A binder for this site on a type II toxin-antitoxin HicA family toxin from Candidatus Magasanikbacteria faces mixed chemistry. A helix and a neighbouring strand present positive charges, neutral polar groups and hydrophobic side chains close together, and any polar group buried against them needs a partner to replace the water it loses.

The target sequence is: MGEFTDVKRRKLLKLLNWLSQKPHMTIKAGGKHQIIVKYNFWDRPFPIPFKHNTVNKYIVKAFMDKLVVSNICTEEEFRDHVG

The starting binder, a nanobody, is: QVQLVETGGGLVQTGGSLRLSCKASGRFTSNYNVGWFRQAPGKERDFVAKIRLSDGATTYADSVKGRFTISRDNASNMVYLLMNNLKPEDTAVYYCAARSTRLELGDGPDSWVYWGQGTQVTVSS

Predicted complex (target, then binder):
Amino acid sequence: MGEFTDVKRRKLLKLLNWLSQKPHMTIKAGGKHQIIVKYNFWDRPFPIPFKHNTVNKYIVKAFMDKLVVSNICTEEEFRDHVG
Amino acid sequence: QVQLVETGGGLVQTGGSLRLSCKASGRFTSNYNVGWFRQAPGKERDFVAKIRLSDGATTYADSVKGRFTISRDNASNMVYLLMNNLKPEDTAVYYCAARSTRLELGDGPDSWVYWGQGTQVTVSS
């Protein structure tokens, strides 16, 4: 199991593009510098800050963990689509 | 997973017309929006037009409305930009870009996922 590093915004956007095509997923702008990831079966959406060229590794890890626990994707699929 | 290639750029006189083509390949479906952007030297990449492939809905920048027409041929995975009444201000590198229709972000270039290499359009006096 590899460690996460900070992820370039453009690479995370490729993952988000893939996720947006899955059933029950909606990805929207959330205010000035946020992306809001909604999944119909979550109690609340997952916010991702998107102001800077990179996204903090702890946010990326938390996002991946949420997707995996929810059976939306596997860790391998997540890492493959981040680019 | 999606590759985009622009063709059709070139040199044209003021008042002339040009048609750009964007060929998509890879895992490309009608669930994508395709857009055209342009970048003049020393300037930011600006939105020109977009089309939703599923239903053909279009949006244009104010500067090109009435002169440019975006269209699609889903059977051939082609998107076109017909540019009429060209002006020197239209001189730029033109890029096609794609993203999922369910990625509901703004029209700025930073939210588009796949990009072509660009094609030069030069409009002479």

Residues are numbered sequentially along each chain, with no antibody numbering scheme. All structures and binding outcomes here are computed, and none is measured. Each candidate is made from and compared with the baseline, the best design so far.

What do R102N and E104L together do to predicted binding? Nothing, roughly, so the baseline stays. Both sit in the binder's CDR3 loop. N102 keeps arginine's hydrogen bond to the backbone of target S20 but loses the one to M25. L104 pairs with the backbone of target I27 and A29 just as glutamate does, which suggests that this position works mainly through its main chain.

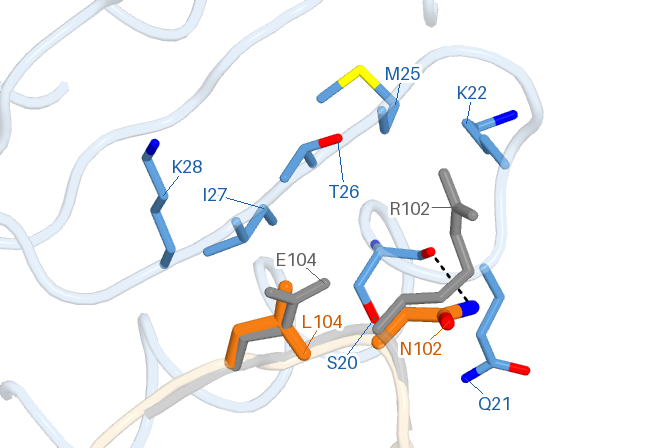
R102N and E104L near target S20, M25, I27 and K28, with old side chains gray, new ones orange and target residues blue. These views use one predicted model apiece and draw its polar contacts as dashes; only those that persist from model to model count as bonds in the text.

Would a candidate with R102Y and L103N be expected to bind better or worse? Far worse. In the baseline, R102 bonds to the target backbone and L103 nestles against target L16, N17 and I27. The candidate cannot be placed reliably on the target, so there are no new contacts to read, and either change could be responsible.

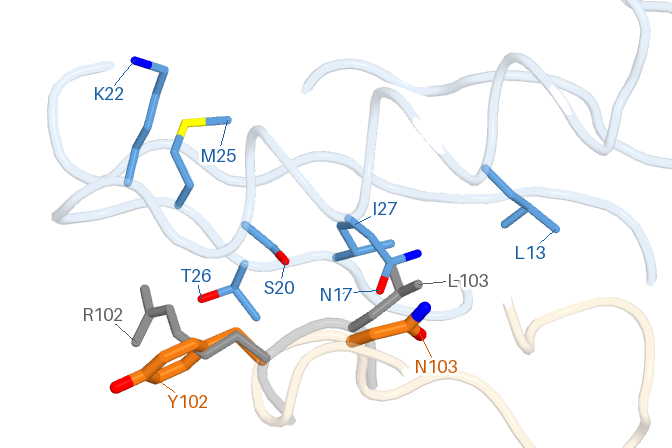
R102Y and L103N with target N17, S20, M25 and I27.

Is predicted binding preserved, improved or reduced by L103Q alone? Greatly reduced, again with no dependable placement. Leucine lies between the target's helix and strand, touching hydrophobic L16 and I27. Glutamine is not much larger, but its amide probably finds too little there to repay the loss of water.

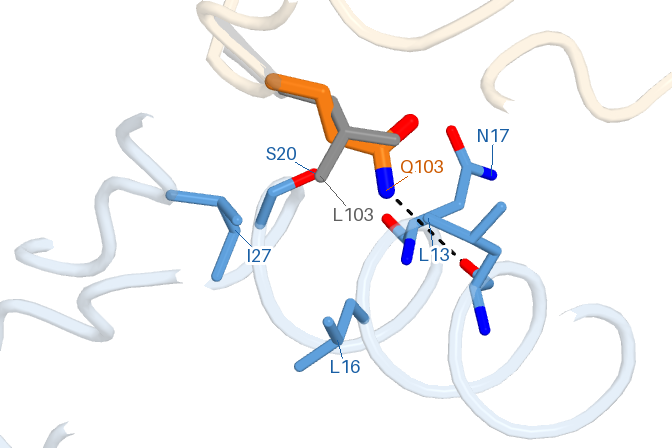
L103Q with target L13, L16, N17 and I27.

Does Y114N make a better, worse or equivalent binder in the model? A worse one. This CDR3 residue only grazes target N17, before and after. Elsewhere, binder R102 and E104 add contacts while D110 stops resting against target R9. These shifts do not clearly explain the decline, though the aromatic ring may help support the loop.

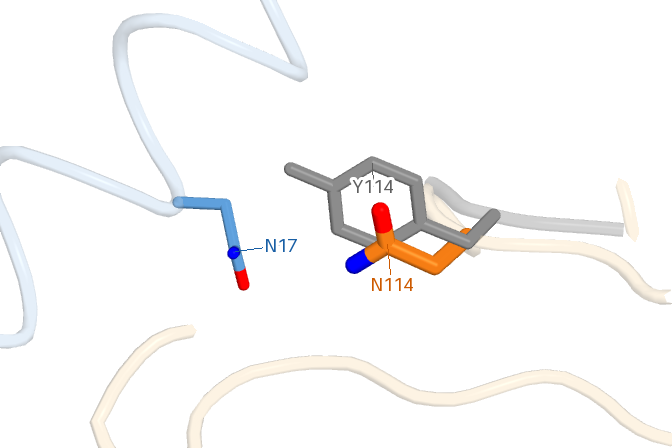
Y114N beside target N17.

What word sums up the predicted effect of L53M with R102N? Improvement, and both are carried forward. Position 53, in CDR2, makes no lasting target contact with either side chain. N102 gives up the bond to target M25, keeps the one to S20 and gains a backbone pairing with I27. At target R9, hydrogen bonds from binder S111 and the D110 backbone replace D110's salt bridge. This comparison alone cannot divide the credit.

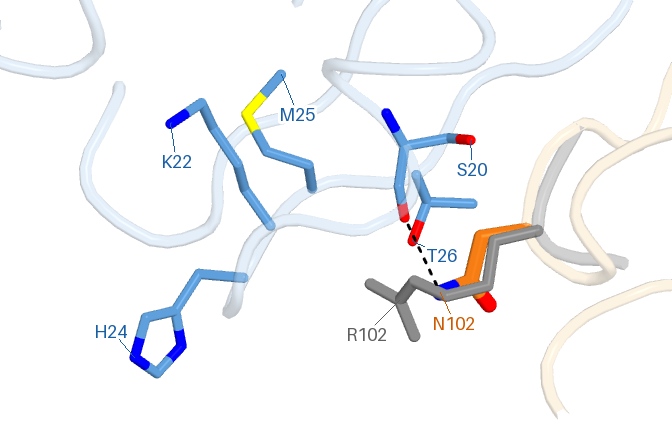
R102N with target S20, K22 and M25.

If I order S100F, should I expect stronger or weaker binding? Weaker. In CDR3, serine's hydroxyl bonds to target S20. Phenylalanine keeps the backbone bond to N17 but can only lean on S20 and Q21, and binder N102 switches its bond from S20 to M25. A small polar group seems to suit this polar stretch of helix better than a ring.

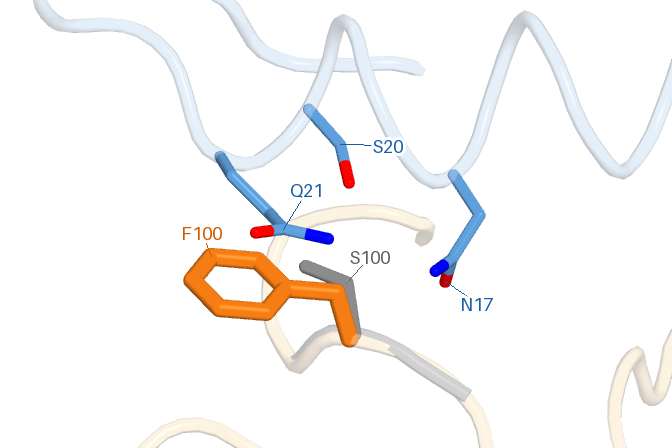
S100F against target N17, S20 and Q21.

Do L103I and D110S preserve, improve or reduce computed binding? They roughly preserve it, and neither is kept. Isoleucine still meets target N17 and I27 but no longer reaches L13 or L16. Further along CDR3, S110 only brushes R9, and both binder S111's bond to R9 and E104's to A29 disappear. The contacts do not explain this tolerance, but keeping 103 hydrophobic may matter more than its exact shape.

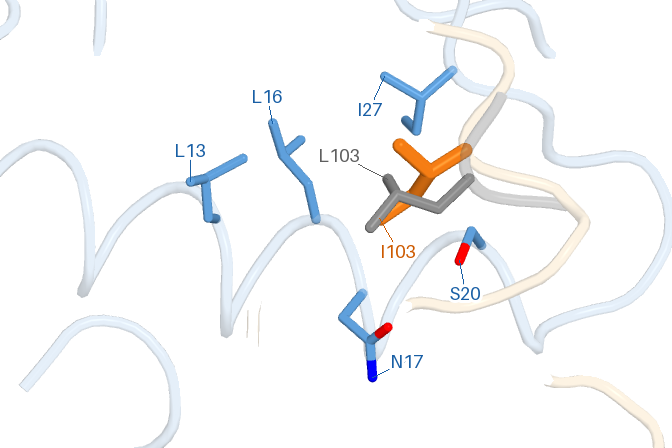
L103I with target L13, L16, N17 and I27.

How does the reversal N102R rate: better, worse or equivalent? Worse, by prediction. Arginine keeps the backbone pairing with target I27 but bonds to the backbone of K22 instead of S20, and the hydrogen bonds at R9 give way to D110's salt bridge. This isolates asparagine's advantage with M53 present, perhaps because its short amide is well placed to reach S20.

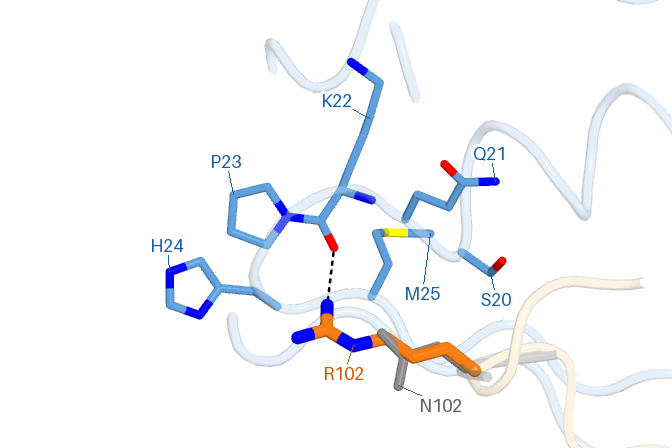
N102R near target S20, Q21 and K22.

Briefly, what is the computed consequence of L105T with D110N? A large decline. At CDR3 position 105, threonine retains target I27, K28 and I35 but loses A29. N110 is left skimming R9, binder S111 loses its bond there, and L103 leaves target L16. Since similar losses at R9 are tolerated in the D110S candidate, suspicion falls on the smaller, more polar residue at 105, without proof.

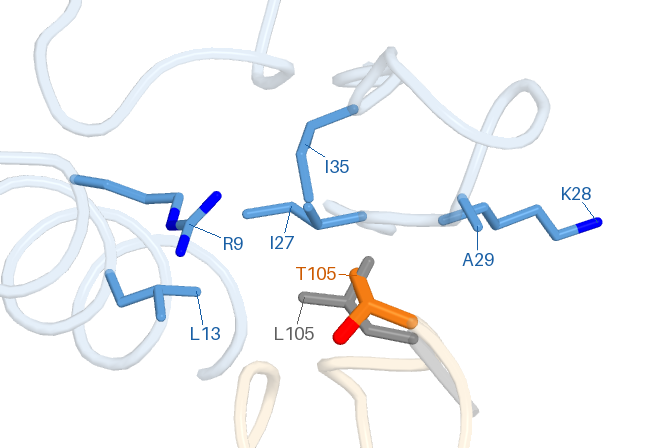
L105T with target I27, K28, A29 and I35.

Would ordering Y32F with N102D get me a better or worse predicted binder? A far worse one. Without its hydroxyl, CDR1 residue 32 loses its hydrogen bonds to target N17 and Q21. D102 still touches S20 but loses the bonds to the S20 and I27 backbone. Aspartate normally cannot donate a hydrogen bond to a carbonyl as asparagine can, so both changes plausibly contribute.

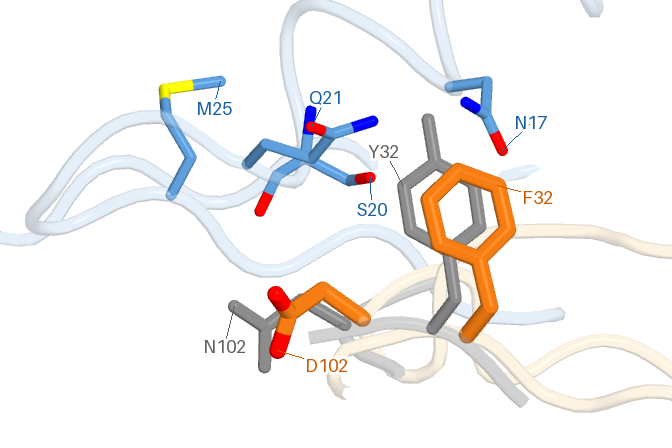
Y32F and N102D with target N17, S20 and Q21.

After Y32S, is modelled binding preserved, improved or reduced? Reduced. Tyrosine bonds to target N17 and Q21 and rests on Q21, whereas serine makes no sustained contact. The contacts around target R9 also rearrange, and binder W112 gains a backbone bond to R10. A hydroxyl evidently needs the ring's reach to be useful here.

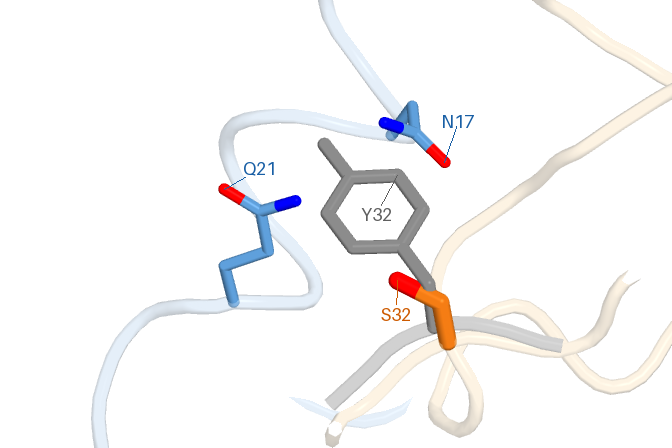
Y32S with target N17 and Q21.

Is S111N predicted to be a better binder, a worse one or an equivalent? Better, and it becomes the baseline. Both serine and asparagine at this CDR3 position hydrogen-bond to target R9, so the contacts do not explain the gain. The longer amide may meet the arginine at a more comfortable angle.

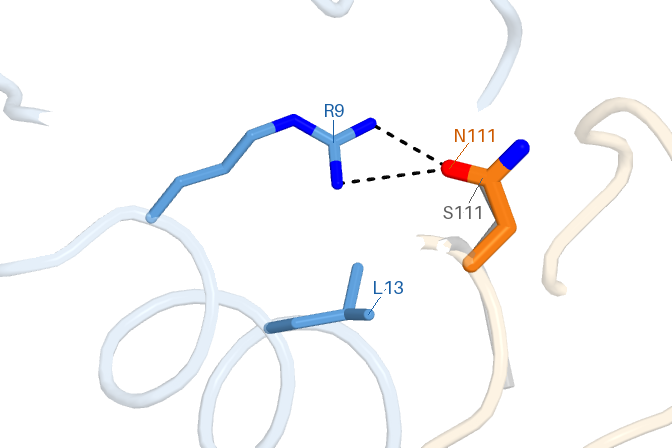
S111N beside target R9 and L13.

What follows from N102F with W112Y in the model? Decline, a steep one, with no trustworthy placement of the binder. In the baseline, N102 bonds to target S20 and I27, while W112, also in CDR3, just grazes L13. Phenylalanine cannot supply the side-chain bond and may crowd the site, but losing tryptophan could also disturb the loop.

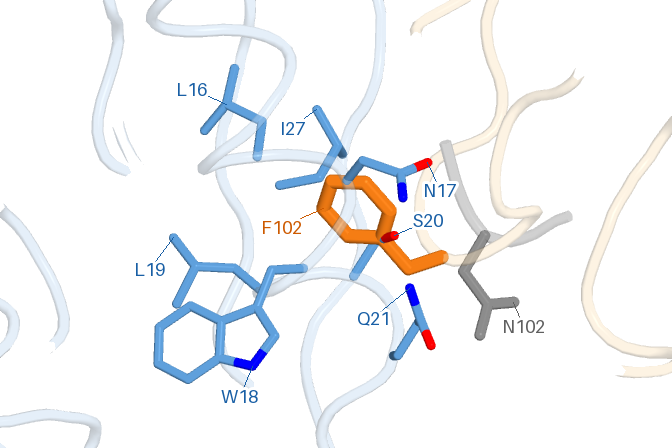
N102F laid onto the baseline's pose, near target N17, S20 and I27.

Should I expect S100R with Y114F to bind better or worse? Worse. R100 keeps the bonds to target N17 and S20 and spreads across the helix, while F114 stays as peripheral as tyrosine. Binder N102 adds bonds, but Y32 loses its bond to target Q21 and L103 slips off L13. Bulk at 100 may displace its neighbours, though Y114F could share the blame.

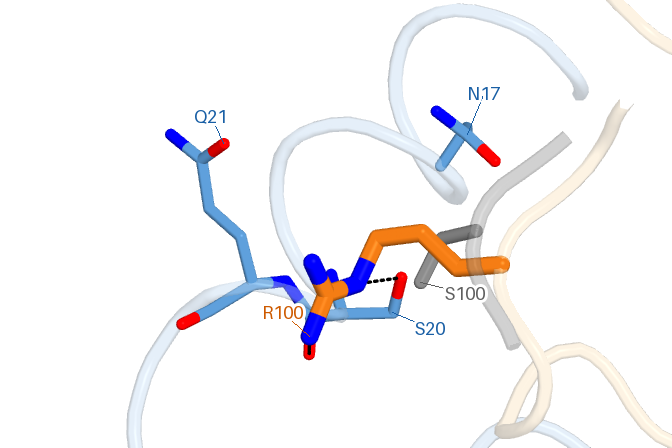
S100R against target N17, S20 and Q21.

With N102Q and L105F, is predicted binding preserved, improved or reduced? Sharply reduced. Q102 bonds to the backbone of target S20 and I27, but the main-chain pairing with I27 is gone. F105 adds target L13 and I35 to K28 and A29, while binder L103 loses L13. The larger side chains may push the loop out of position despite touching more of the target.

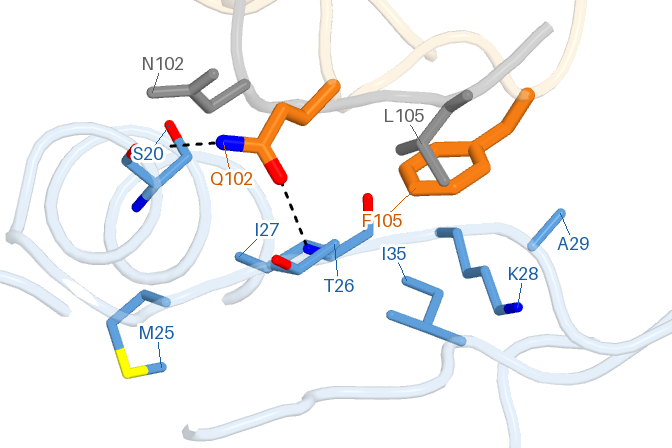
N102Q and L105F with target S20, I27, K28, A29 and I35.

Better, worse or equivalent: how do L105N and Y114K fare in the prediction? Far worse. N105 touches target K28 and I35 but loses A29, and binder L103 again leaves L16. K114 loses tyrosine's faint contact with target K14 and N17. A polar group at 105 and a positive charge near K14 are both plausible liabilities.

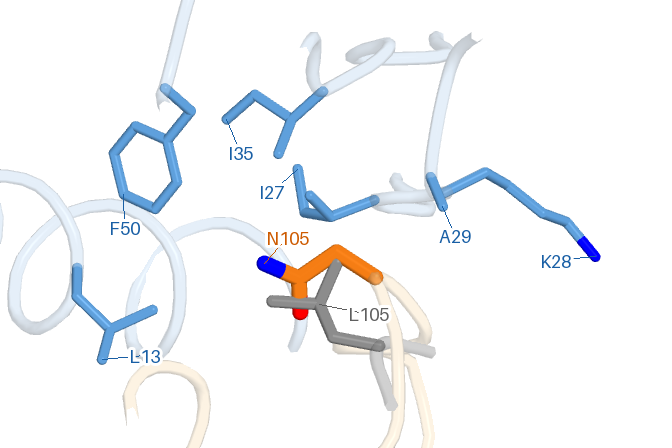
L105N with target K28, A29 and I35.

What verdict describes the predicted effect of T29N with G106P? Improvement, and both are kept. Neither original residue holds a target contact. Now N29 in CDR1 lightly touches target Q21, and P106 in CDR3 brushes A29. Such faint contacts explain little. Proline may stiffen the loop beside the strand pairing, but its effect is not isolated.

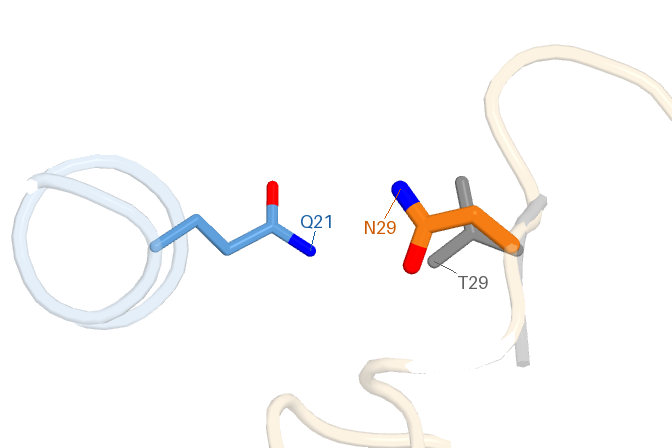
T29N beside target Q21.

Which design comes out best overall? This last candidate, which carries T29N, L53M, R102N, G106P and S111N. It is predicted to bind far better than the starting design, with a confidently modelled interface.

Its sequence is: QVQLVETGGGLVQTGGSLRLSCKASGRFNSNYNVGWFRQAPGKERDFVAKIRMSDGATTYADSVKGRFTISRDNASNMVYLLMNNLKPEDTAVYYCAARSTNLELPDGPDNWVYWGQGTQVTVSS

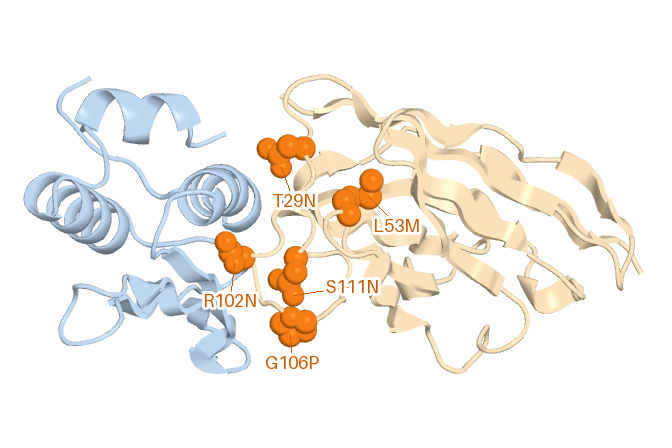
The final complex, with the target pale blue, the binder pale orange and the changed side chains as orange spheres.

What, then, does this target want from a binder? The predictions favor a CDR3 that pairs its backbone with target I27 through positions 102 and 104, and sets a hydrophobic side chain at 103 against L13, L16 and I27. Leucine is also favored at 105, beside target K28 and A29, although its replacements all come with other changes. The side chain at 104 appears more negotiable, even though glutamate forms a salt bridge with K28 in the final model.

Along the helix, the predictions favor well-placed neutral hydrogen-bonding groups: binder Y32 reaching target N17, S100 and N102 at S20, and N111 at R9. Binder V113 covers target L13, K14 and N17 in the model, but is never varied. They argue against a polar residue at 103, bulk at 100, a short side chain at 32 and asparagine in place of Y114, and, less certainly, against large or charged residues at 102. Extra contacts alone are a poor guide to predicted binding here.